# Design review: an antibody Fv against the iron-binding protein IscA

The target is the Fe-S cluster assembly iron-binding protein IscA from Beutenbergiaceae.

Target sequence: MLTLTENAQTAVNEIAASADLPQGGGLRIAPSASQPGGLDLGLAPEPVPGDQVIETGAVPVFVEPQASEALDALTLDTAPAQPGQPGPAFQLTPQAATA

Starting binder, heavy chain (HC) and light chain (LC): VH: QVQLVQSGAEVKKPGSSVKVSCKASGGNIILSVNSWVRQAPGQGLEWMGWISLLFRKTNYAQKFQGRVIITADESSNTAYMELNSLKSEDTAVYYCAKRDLFNLKKEGEDYNSMKMIWGQGTMVTVSS VL: DIVLTQTPLSLPVSLGDQASISCRSSQSLLDSDGDNLLHWYLQKPGQSPKLLIYKASNRASGVPDRFSGSGSGTDFTLKISRVEAEDLGVYFCSQDHIDFPITFGAGTKLELK

The predicted pose of the binder on its target:
């Protein structure tokens, strides 16, 4: 399943802290509706039925089932921020060999 | 910063095929959405298709469906566009482009740029 | 397919002039989040296109603030407050809304009088 680095967990917590997120809310990862072939990352007040729930210590991460399948062998990490980008940047890296 | 370097110019006869490569440096092309766009001499831009290896999915413009194959090779960090059954109307500069995989939304806003990084282009000339 | 209509197709200017380019879409480019999925590119001779403005009004990184975008839904405008020599070239609008293909306007050539 998708894993997060400590840097990614910190970034998720920072995003959540800037919002009035209800108890049980977290960051949701889903296939992008507006950018086909990509991923949307956004705050959600609760998981959608069928979401994978990943505990991060403070704020959970919810992963939509199709995205969960695609991300299964990957790790979410932070990336260097692009100039003019208002929030943290993320990248994906392969997990250590799973075979 | 990501750079996209494409293969060199090609001259082809009608009915043949061409395969243009697009090698990425400074980033992983496989974990991005890779698009192909062409521009005939003196004409506008025409989108051909994209590939997402994350979702193992391709999408081709209807005009090119059945003639275009877009692939990517993770080990060489290279994307490819193959166009078959070439016609003189296929004479154009062919560009590869990359956009970010992630769209970070905060309060309903998209914070990641829809920025595309473009290759230098590959001239393909189809003539008898 | 979504058709993007640019006007004018050729825009002769003097350096220091203000320039204004229009892009009209055959259907609304608003997505469900209220974003306009309309982008502007500049292509200089012999070069690949470079992004100037994304989502109608946001300047891409490194783009001077003399460039501004406006509009919503179907009608969009790119403005250059004071044209410099490096701004000459062909300007394209593009869209990547919803059930797509991606489409481009025909281009506006910004050239010296």
């Amino acid at each position: 399943m998708l894993t997060l680095t400590e840097n990614a967990q910190t970034a998720v917590n920072e995003i959540a802290a800037s919002a009035d997120l209800p108890q049980g809310g977290g960051l949701r990862i889903a296939p992008s509706a507006s950018q086909p072939g990509g991923l949307d990352l956004g705050l959600a007040p609760e998981p959608v039925p069928g979401d994978q729930v990943i505990e991060t210590g403070a704020v959970p991460v919810f992963v939509e089932p199709q995205a969960s399948e695609a991300l299964d062998a990957l790790t979410l990490d932070t990336a260097p921020a692009q100039p003019g980008q208002p929030g943290p940047a993320f990248q994906l890296t392969p997990q250590a060999a799973t075979a | 910063q990501v750079q996209l370097v494409q293969s060199g110019a090609e001259v082809k006869k009608p009915g043949s095929s061409v395969k243009v490569s697009c090698k990425a440096s400074g980033g992983n092309i496989i974990l991005s959405v890779n698009s192909w766009v062409r521009q005939a001499p003196g004409q506008g831009l025409e989108w051909m298709g994209w590939i997402s290896l994350l979702f193992r999915k391709t999408n081709y413009a209807q005009k090119f469906q059945g003639r275009v194959i877009i692939t990517a090779d993770e080990s060489s960090n290279t994307a490819y566009m193959e166009l078959n059954s070439l016609k003189s109307e296929d004479t154009a500069v062919y560009y590869c482009a990359k956009r970010d995989l992630f769209n970070l939304k905060k309060e309903g806003e998209d914070y990641n740029s829809m920025k595309m990084i473009w290759g230098q282009g590959t001239m393909v000339t189809v003539s008898s | 397919d979504i058709v993007l209509t640019q006007t004018p197709l050729s825009l002769p200017v003097s350096l220091g002039d203000q320039a204004s380019i229009s892009c009209r879409s055959s259907q609304s480019l608003l997505d469900s989040d209220g974003d306009n999925l309309l982008h502007w590119y500049l292509q200089k001779p012999g070069q690949s296109p470079k992004l100037l403005i994304y989502k109608a009004s946001n300047r891409a990184s490194g783009v001077p603030d003399r460039f501004s975008g406006s509009g919503s839904g179907t009608d969009f405008t790119l403005k250059i407050s004071r044209v410099e020599a490096e701004d000459l070239g062909v300007y394209f609008c593009s869209q990547d809304h919803i059930d797509f293909p991606i489409t481009f306007g025909a281009g506006t050539k910004l050239e010296l009088k």

Structures and binding outcomes alike are computed here, not measured. Residues are numbered sequentially along each chain shown.

## Round 1: HC 54, HC 111, LC 31

The starting design is the first template. This round combines methionine in place of HC Leu54, phenylalanine in place of HC Tyr111 and methionine in place of LC Asp31. HC Leu54, in CDR-H2, rests against target Leu39 and Ala70. HC Tyr111, in CDR-H3, lightly brushes target Gln85, Pro86 and Gly87, and LC Asp31, in CDR-L1, sits loosely by target Ser34.

Grafting the three replacements onto the template is predicted to loosen its grip on the target by a wide margin, and the template stays as it is. The variant has no reliably modelled interface, so contacts cannot say which replacement does the harm.

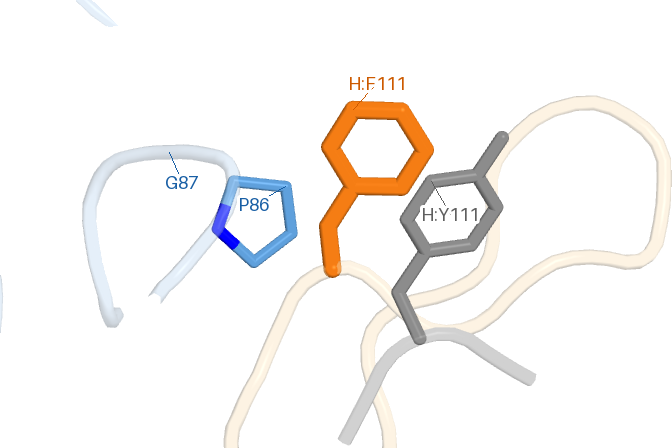
Phenylalanine (orange) in place of HC Tyr111 (gray), with target Pro86 and Gly87 in blue. In every panel, a dashed line is a polar contact in that particular model; the text follows the consensus of the predictions, so the two can differ.

## Round 2: HC 101, HC 106, LC 37

Here valine stands in place of HC Leu101, isoleucine in place of HC Lys106 and arginine in place of LC Leu37. HC Leu101, in CDR-H3, lies against target Gly38 and Leu39 and pairs with Leu39 backbone to backbone. HC Lys106, in the same loop, hardly meets target Ser18; LC Leu37, in CDR-L1, hardly meets target Ser34.

Predicted affinity following this set turns out much higher, and the variant becomes the template. HC Val101 keeps the backbone pairing, while HC Ile106 now lies against target Ile15 and Leu43. LC Arg37 stays loosely placed near target Ser34 and Gln35. A nonpolar side chain facing nonpolar target residues probably helps at HC 106, though the three changes are not separated.

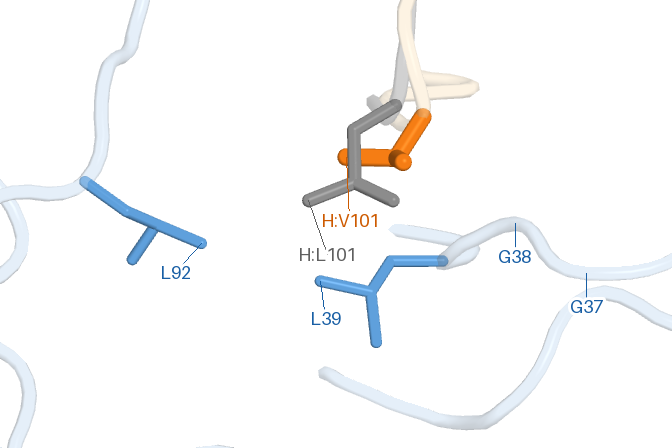
Valine in place of HC Leu101, with target Gly37, Gly38, Leu39 and Leu92.

## Round 3: HC 55, HC 107, LC 33

The replacements are leucine in place of HC Phe55, glutamine in place of HC Glu107 and serine in place of LC Asp33. HC Phe55, in CDR-H2, covers target Pro31, Gly37, Gly38, Leu39 and Ala70. HC Glu107, in CDR-H3, grazes target Ser18, Ala19 and Asp20. LC Asp33, in CDR-L1, hydrogen-bonds to target Ser34 despite having the like charge of target Asp40 nearby.

The short version: likely much worse binding, so the template is kept. HC Leu55 reaches only target Gly37 and Leu39, and LC Ser33 has no steady partner. HC Gln107 does settle against target Ala19. The smaller side chain at HC 55 and the lost hydrogen bond at LC 33 may both contribute.

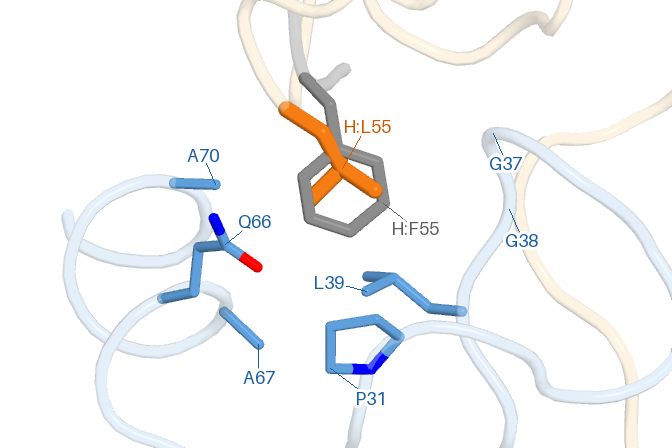
Leucine in place of HC Phe55, with target Pro31, Gly37, Gly38, Leu39, Gln66, Ala67 and Ala70.

## Round 4: HC 107, HC 111, LC 98

Glutamine in place of HC Glu107 returns, now with glutamate in place of HC Tyr111 and leucine in place of LC Ile98. In this template HC Tyr111 contacts target Ile15, Pro86 and Gly87. LC Ile98, in CDR-L3, touches target Ala33, Ser34 and Pro36, while HC Glu107 still only grazes the target.

Note on this trio: it is predicted to weaken affinity for the target, and the template is unchanged. Neither HC Gln107 nor HC Glu111 finds a steady contact, and LC Leu98 lets go of target Ser34. A charged side chain is probably a poor match for the largely nonpolar surroundings of HC 111.

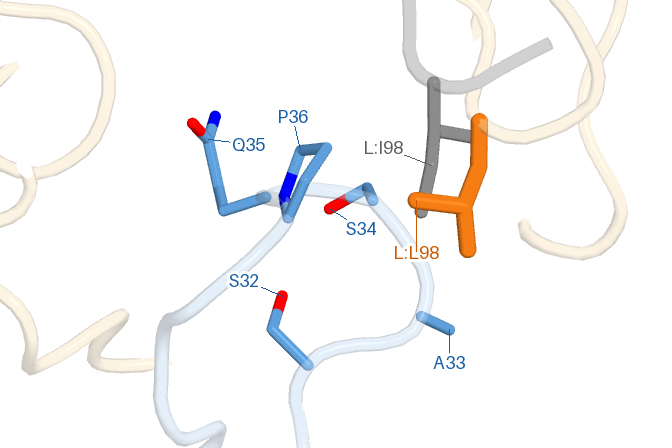
Leucine in place of LC Ile98, with target Ser32, Ala33, Ser34, Gln35 and Pro36.

## Round 5: HC 103, HC 104, HC 111, LC 33

Four replacements come together: aspartate in place of HC Asn103, methionine in place of HC Leu104, phenylalanine in place of HC Tyr111 and glutamate in place of LC Asp33. HC Asn103, in CDR-H3, hydrogen-bonds to target Ser34, Gln35 and Asp40 and pairs by backbone with target Leu39 and Leu41. Its neighbor HC Leu104 meets target Leu41 and Phe90. HC Tyr111 and LC Asp33 have the contacts already described.

If the binder undergoes these changes, its complex with the target is expected to form less readily; the template stands. HC Asp103 retains the backbone pairing but loses the side-chain hydrogen bonds and brings a like charge close to target Asp40, a plausible source of repulsion. HC Met104, HC Phe111 and LC Glu33 largely preserve the old contacts.

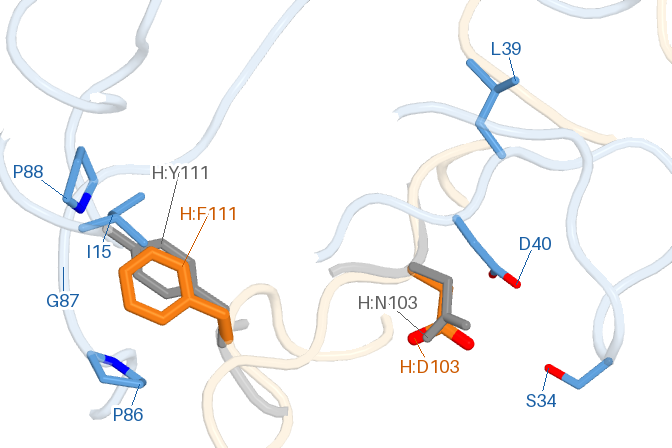
Aspartate in place of HC Asn103 and phenylalanine in place of HC Tyr111, with target Ile15, Ser34, Leu39, Asp40, Pro86, Gly87 and Pro88.

## Round 6: HC 52, HC 54, HC 111, LC 37

This variant carries isoleucine in place of HC Ser52, phenylalanine in place of HC Leu54, phenylalanine in place of HC Tyr111 and methionine in place of LC Arg37. HC Ser52, in CDR-H2, hydrogen-bonds to the backbone of target Gly37 and rests against it. HC Leu54 touches target Leu39 and Ala70, HC Tyr111 meets target Ile15, Pro86 and Gly87, and LC Arg37 lies loosely by target Ser34 and Gln35.

Entry for the variant: predicted to be a severely impaired binder. The template remains. No dependable interface is modelled, so the cause stays open, although isoleucine cannot supply the serine's side-chain hydrogen bond.

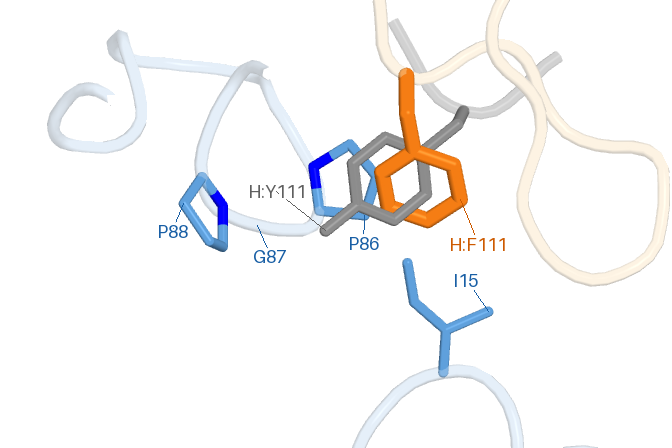
Phenylalanine in place of HC Tyr111, laid onto the earlier design's pose, with target Ile15, Pro86, Gly87 and Pro88.

## Round 7: HC 52, HC 55, LC 33

Histidine in place of HC Ser52 joins tryptophan in place of HC Phe55 and leucine in place of LC Asp33. The old residues hold target Gly37 (HC Ser52), the patch from target Pro31 to Ala70 (HC Phe55) and target Ser34 (LC Asp33).

Grafting this set onto the template is predicted to cost it much of its grip, and the template is retained. HC His52 keeps both contacts with target Gly37, and HC Trp55 even adds a hydrogen bond to that residue's backbone. LC Leu33, however, gives up the bond to target Ser34, and HC Asn103 loses its own. Losing polar contacts around target Ser34 may outweigh the gains.

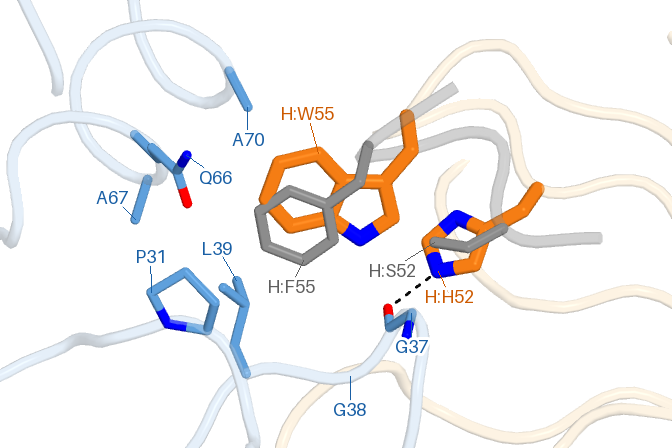
Tryptophan in place of HC Phe55 and histidine in place of HC Ser52, with target Pro31, Gly37, Gly38, Leu39, Gln66, Ala67 and Ala70.

## Round 8: HC 31, HC 102, HC 104, HC 113

The replacements are valine in place of HC Leu31, leucine in place of HC Phe102, alanine in place of HC Leu104 and proline in place of HC Ser113. HC Leu31, in CDR-H1, touches target Leu92. HC Phe102, in CDR-H3, spans target Leu39, Leu41, Leu76, Phe90, Gln91 and Leu92; HC Leu104 meets target Leu41 and Phe90; HC Ser113 has no steady contact.

Predicted affinity following the four changes turns out higher, and they are carried into the template. HC Val31 adds target Leu74, HC Pro113 reaches target Gln85, and HC Ala104 still meets target Leu41 and Phe90. HC Leu102 covers fewer target residues than phenylalanine did. Smaller nonpolar side chains evidently can serve this surface in the model, but no single change can claim the gain.

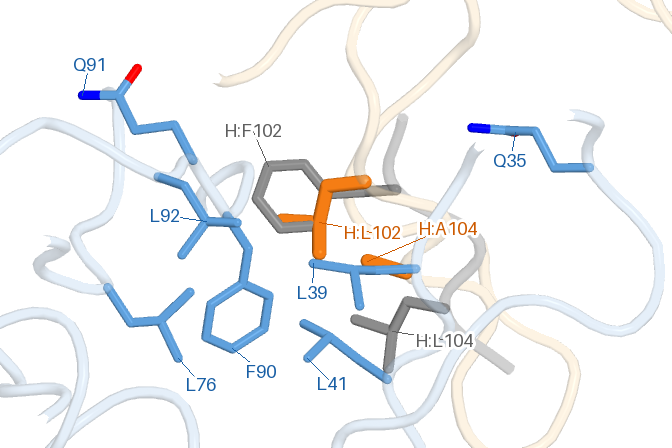
Leucine in place of HC Phe102 and alanine in place of HC Leu104, with target Gln35, Leu39, Leu41, Leu76, Phe90, Gln91 and Leu92.

## Round 9: HC 52, HC 100, HC 104

Threonine in place of HC Ser52, serine in place of HC Asp100 and serine in place of HC Ala104 are tried together. HC Ser52 holds target Gly37, HC Asp100 in CDR-H3 bonds through its backbone to target Gln35, and HC Ala104 lies against target Leu41 and Phe90.

The short version: likely far worse binding, with the template kept. All three positions slacken: HC Thr52 only skims target Gly37, HC Ser100 loses its partner, and HC Ser104 hovers near its former neighbors. At HC 104, a polar hydroxyl facing nonpolar target residues is a likely drawback.

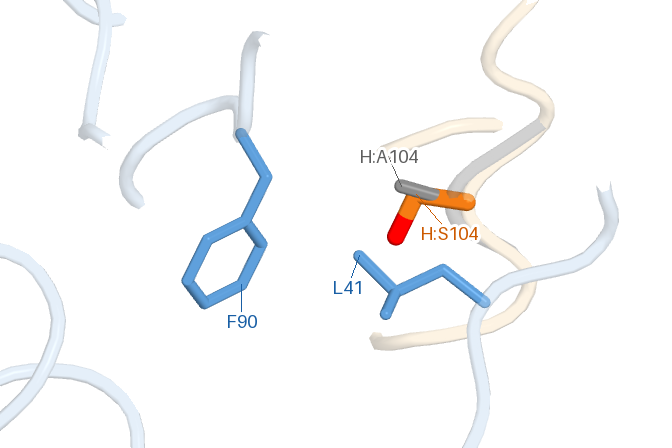
Serine in place of HC Ala104, with target Leu41 and Phe90.

## Round 10: HC 52, HC 103, HC 111

Here aspartate replaces HC Ser52, glutamate replaces HC Asn103 and arginine replaces HC Tyr111. HC Ser52 holds target Gly37. HC Asn103 hydrogen-bonds to target Ser34 and Asp40, alongside its backbone pairing with target Leu39 and Leu41. HC Tyr111 touches target Ile15, Pro86 and Phe90 and pairs with Phe90 by backbone.

Note on this set: it is predicted to leave affinity for the target about as it is, and the template is not changed. HC Asp52 and HC Glu103 lose their side-chain hydrogen bonds, and the latter puts a like charge near target Asp40. HC Arg111 gains a hydrogen bond to the backbone of target Pro88, which may offset some of that loss.

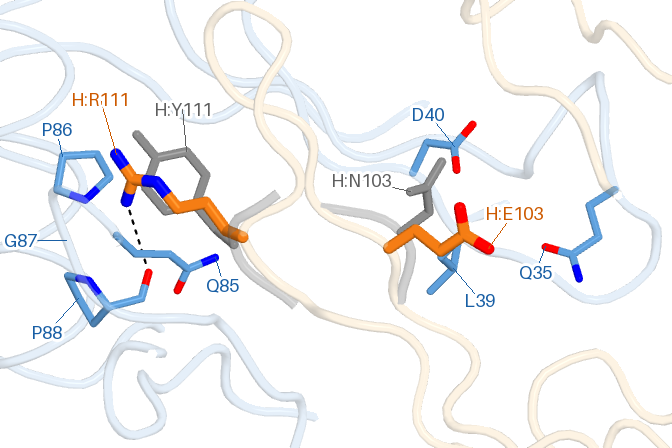
Arginine in place of HC Tyr111 and glutamate in place of HC Asn103, with target Gln35, Leu39, Asp40, Gln85, Pro86, Gly87 and Pro88.

## Round 11: HC 54, HC 101, HC 102

Isoleucine in place of HC Leu54 accompanies serine in place of HC Val101 and asparagine in place of HC Leu102. HC Leu54 rests on target Leu39 and Ala70. HC Val101 bonds by backbone to target Gln35 and Leu39, and HC Leu102 touches target Leu41, Phe90, Gln91 and Leu92.

If the binder undergoes these replacements, its complex is expected to form far less readily, so the template holds. The interface cannot be modelled dependably. Polar asparagine in the nonpolar setting of HC 102 is one plausible fault, not an isolated one.

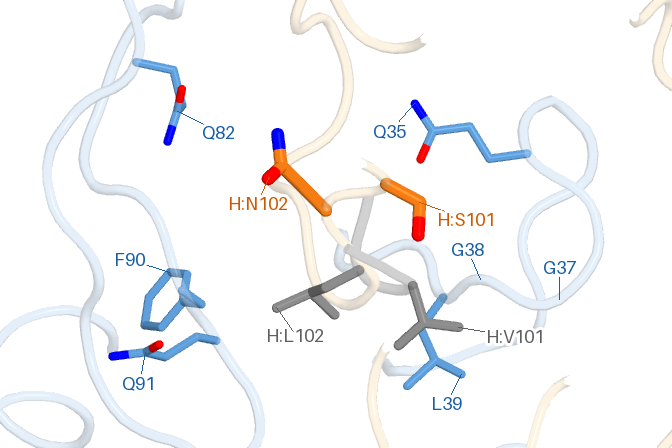
Asparagine in place of HC Leu102 and serine in place of HC Val101, with target Gln35, Gly37, Gly38, Leu39, Gln82, Phe90 and Gln91.

## Round 12: HC 28, HC 33, HC 111

Phenylalanine in place of HC Asn28, isoleucine in place of HC Val33 and isoleucine in place of HC Tyr111 form this round. HC Asn28 and HC Val33, both in CDR-H1, touch target Pro94 and Gly37 respectively. HC Tyr111 has the contacts given in round 10.

Entry for the variant: predicted to be an improved binder, and it becomes the template. HC Phe28 stays on target Pro94, HC Ile33 extends to target Gln35, and HC Ile111 keeps only target Phe90. More nonpolar surface in CDR-H1 probably helps, though its share cannot be separated from the change at HC 111.

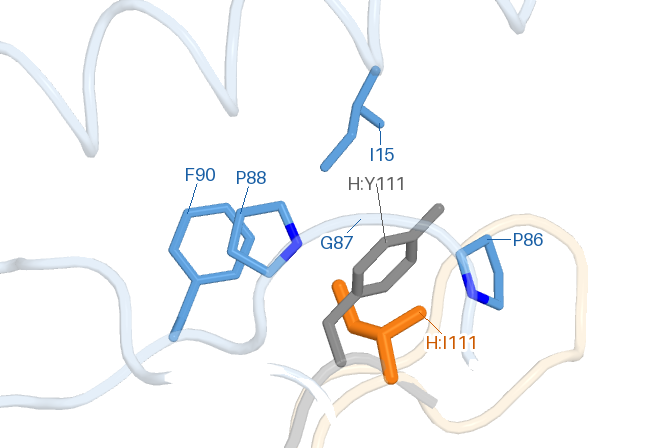
Isoleucine in place of HC Tyr111, with target Ile15, Pro86, Gly87, Pro88 and Phe90.

## Round 13: HC 28, HC 50, LC 61

Leucine in place of HC Phe28 is combined with phenylalanine in place of HC Trp50 and leucine in place of LC Ser61. HC Phe28 meets target Pro94; HC Trp50, in CDR-H2, lies against target Pro36 and Gly37; LC Ser61, in CDR-L2, has no steady contact.

Grafting these changes onto the template is predicted to leave its grip about the same, and they are not carried forward. HC Leu28 still meets target Pro94, HC Phe50 gives up target Gly37, and LC Leu61 gains target Gln82 and Gln85. Those small exchanges may cancel.

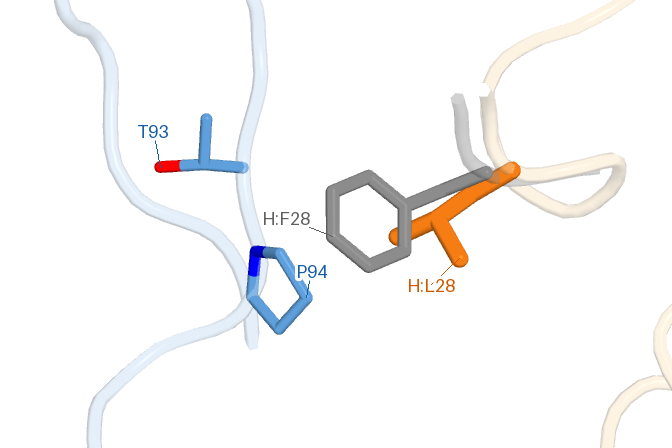
Leucine in place of HC Phe28, with target Thr93 and Pro94.

## Round 14: HC 28, HC 52, HC 54

This round brings tyrosine in place of HC Phe28, valine in place of HC Ser52 and proline in place of HC Leu54. The old residues touch target Pro94, target Gly37 and the target Leu39 and Ala70 pair, in that order.

Predicted affinity following the set turns out about unchanged, and the template stays. HC Tyr28 keeps target Pro94. HC Val52 still touches target Gly37 without the hydrogen bond, and HC Pro54 exchanges target Leu39 for Leu74. Nonpolar contact persists at all three positions, which may be why little changes.

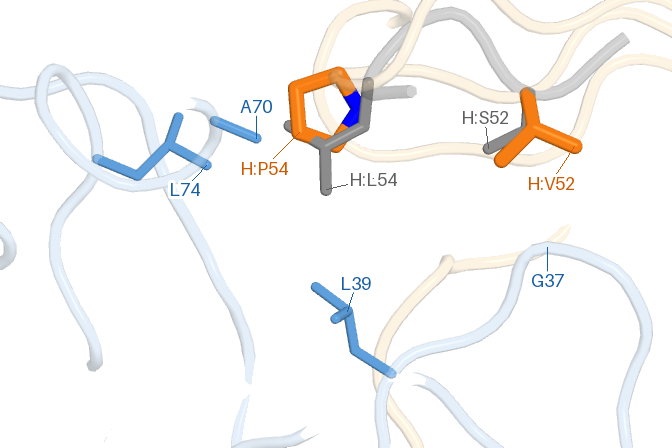
Proline in place of HC Leu54 and valine in place of HC Ser52, with target Gly37, Leu39, Ala70 and Leu74.

## Round 15: HC 52, HC 104, LC 33, LC 37

Leucine in place of HC Ser52, isoleucine in place of HC Ala104, lysine in place of LC Asp33 and threonine in place of LC Arg37 are introduced together. HC Ser52 holds target Gly37, HC Ala104 touches target Leu41, LC Asp33 hydrogen-bonds to target Ser34, and LC Arg37 hydrogen-bonds to target Gln35.

The short version: likely much worse binding, and the template is kept. LC Lys33 forms a salt bridge with target Asp40, and HC Ile104 adds target Phe90, yet the hydrogen bonds from HC 52, LC 33 and LC 37 are gone. Their combined loss may outweigh the new attraction.

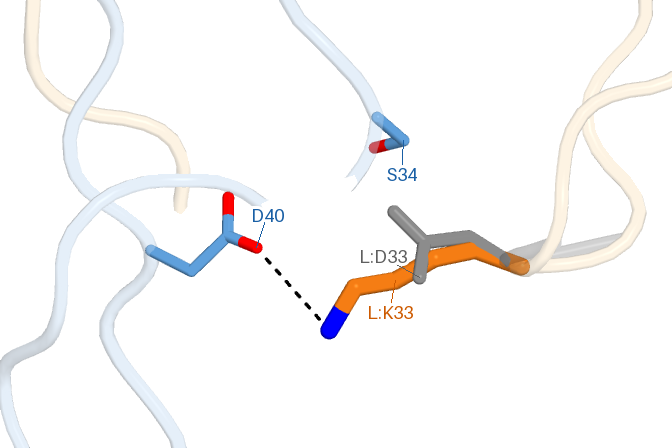
Lysine in place of LC Asp33, with target Ser34 and Asp40.

## Round 16: HC 52, HC 102, HC 111, LC 31

The set is tyrosine in place of HC Ser52, proline in place of HC Leu102, aspartate in place of HC Ile111 and alanine in place of LC Asp31. HC Ser52 holds target Gly37; HC Leu102 touches target Leu39, Phe90, Gln91 and Leu92; HC Ile111 meets target Phe90; LC Asp31 sits loosely by target Ser34.

Note on this set: it is predicted to weaken affinity severely, and the template is not replaced. With no trustworthy interface modelled, the contacts do not identify a culprit. A charge at HC 111, beside nonpolar target Phe90, is a plausible contributor.

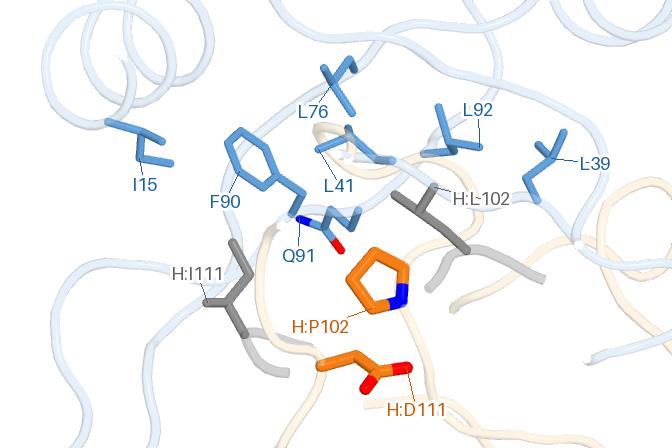
Proline in place of HC Leu102 and aspartate in place of HC Ile111, laid onto the earlier design's pose, with target Ile15, Leu39, Leu41, Leu76, Phe90, Gln91 and Leu92.

## The overall best

The best design is the one from round 12, predicted to bind far better than the starting binder.

Final binder, HC and LC: VH: QVQLVQSGAEVKKPGSSVKVSCKASGGFIIVSINSWVRQAPGQGLEWMGWISLLFRKTNYAQKFQGRVIITADESSNTAYMELNSLKSEDTAVYYCAKRDVLNAKIEGEDINPMKMIWGQGTMVTVSS VL: DIVLTQTPLSLPVSLGDQASISCRSSQSLLDSDGDNRLHWYLQKPGQSPKLLIYKASNRASGVPDRFSGSGSGTDFTLKISRVEAEDLGVYFCSQDHIDFPITFGAGTKLELK

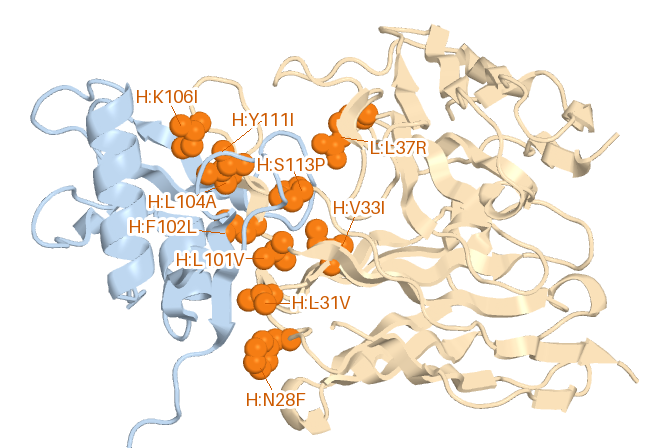
The whole final complex, target pale blue and binder pale orange, with side chains that differ from the start as orange spheres.

## What this target wants from a binder

The predictions favor a mostly nonpolar heavy-chain surface, edged with a few well-placed polar contacts. In CDR-H3, HC Leu102, Ala104, Ile106 and Ile111 face target residues such as Ile15, Leu41, Leu43 and Phe90. Nonpolar side chains suit these positions, but not interchangeably: the sets with methionine or isoleucine at HC 104 fare worse. Both sets with an acidic residue at HC 111 do poorly, while arginine there appears in a neutral set.

In CDR-H1, the predictions favor nonpolar residues at HC 28, 31 and 33; phenylalanine, leucine and tyrosine all keep target Pro94 at HC 28. In CDR-H2, HC Phe55 is worth keeping, since the sets with leucine or tryptophan both lose heavily. HC Leu54 is also the safer choice, though proline appears in a neutral set. HC Ser52 offers a hydrogen bond to target Gly37, yet sets with aspartate or valine there hold level, so that bond does not look indispensable.

For polar contacts, HC Asn103 suits target Asp40 without adding a like charge; aspartate accompanies a loss, glutamate a neutral result. LC Asp33 is best left alone despite its nearness to target Asp40, because every set that changes it is predicted to bind worse. LC Arg37 can hydrogen-bond to target Gln35. The backbone pairing of CDR-H3 with target Leu39 and Leu41 also deserves protection.

Most of these lessons come from replacements made together, so they are leads for single-change tests, not settled rules.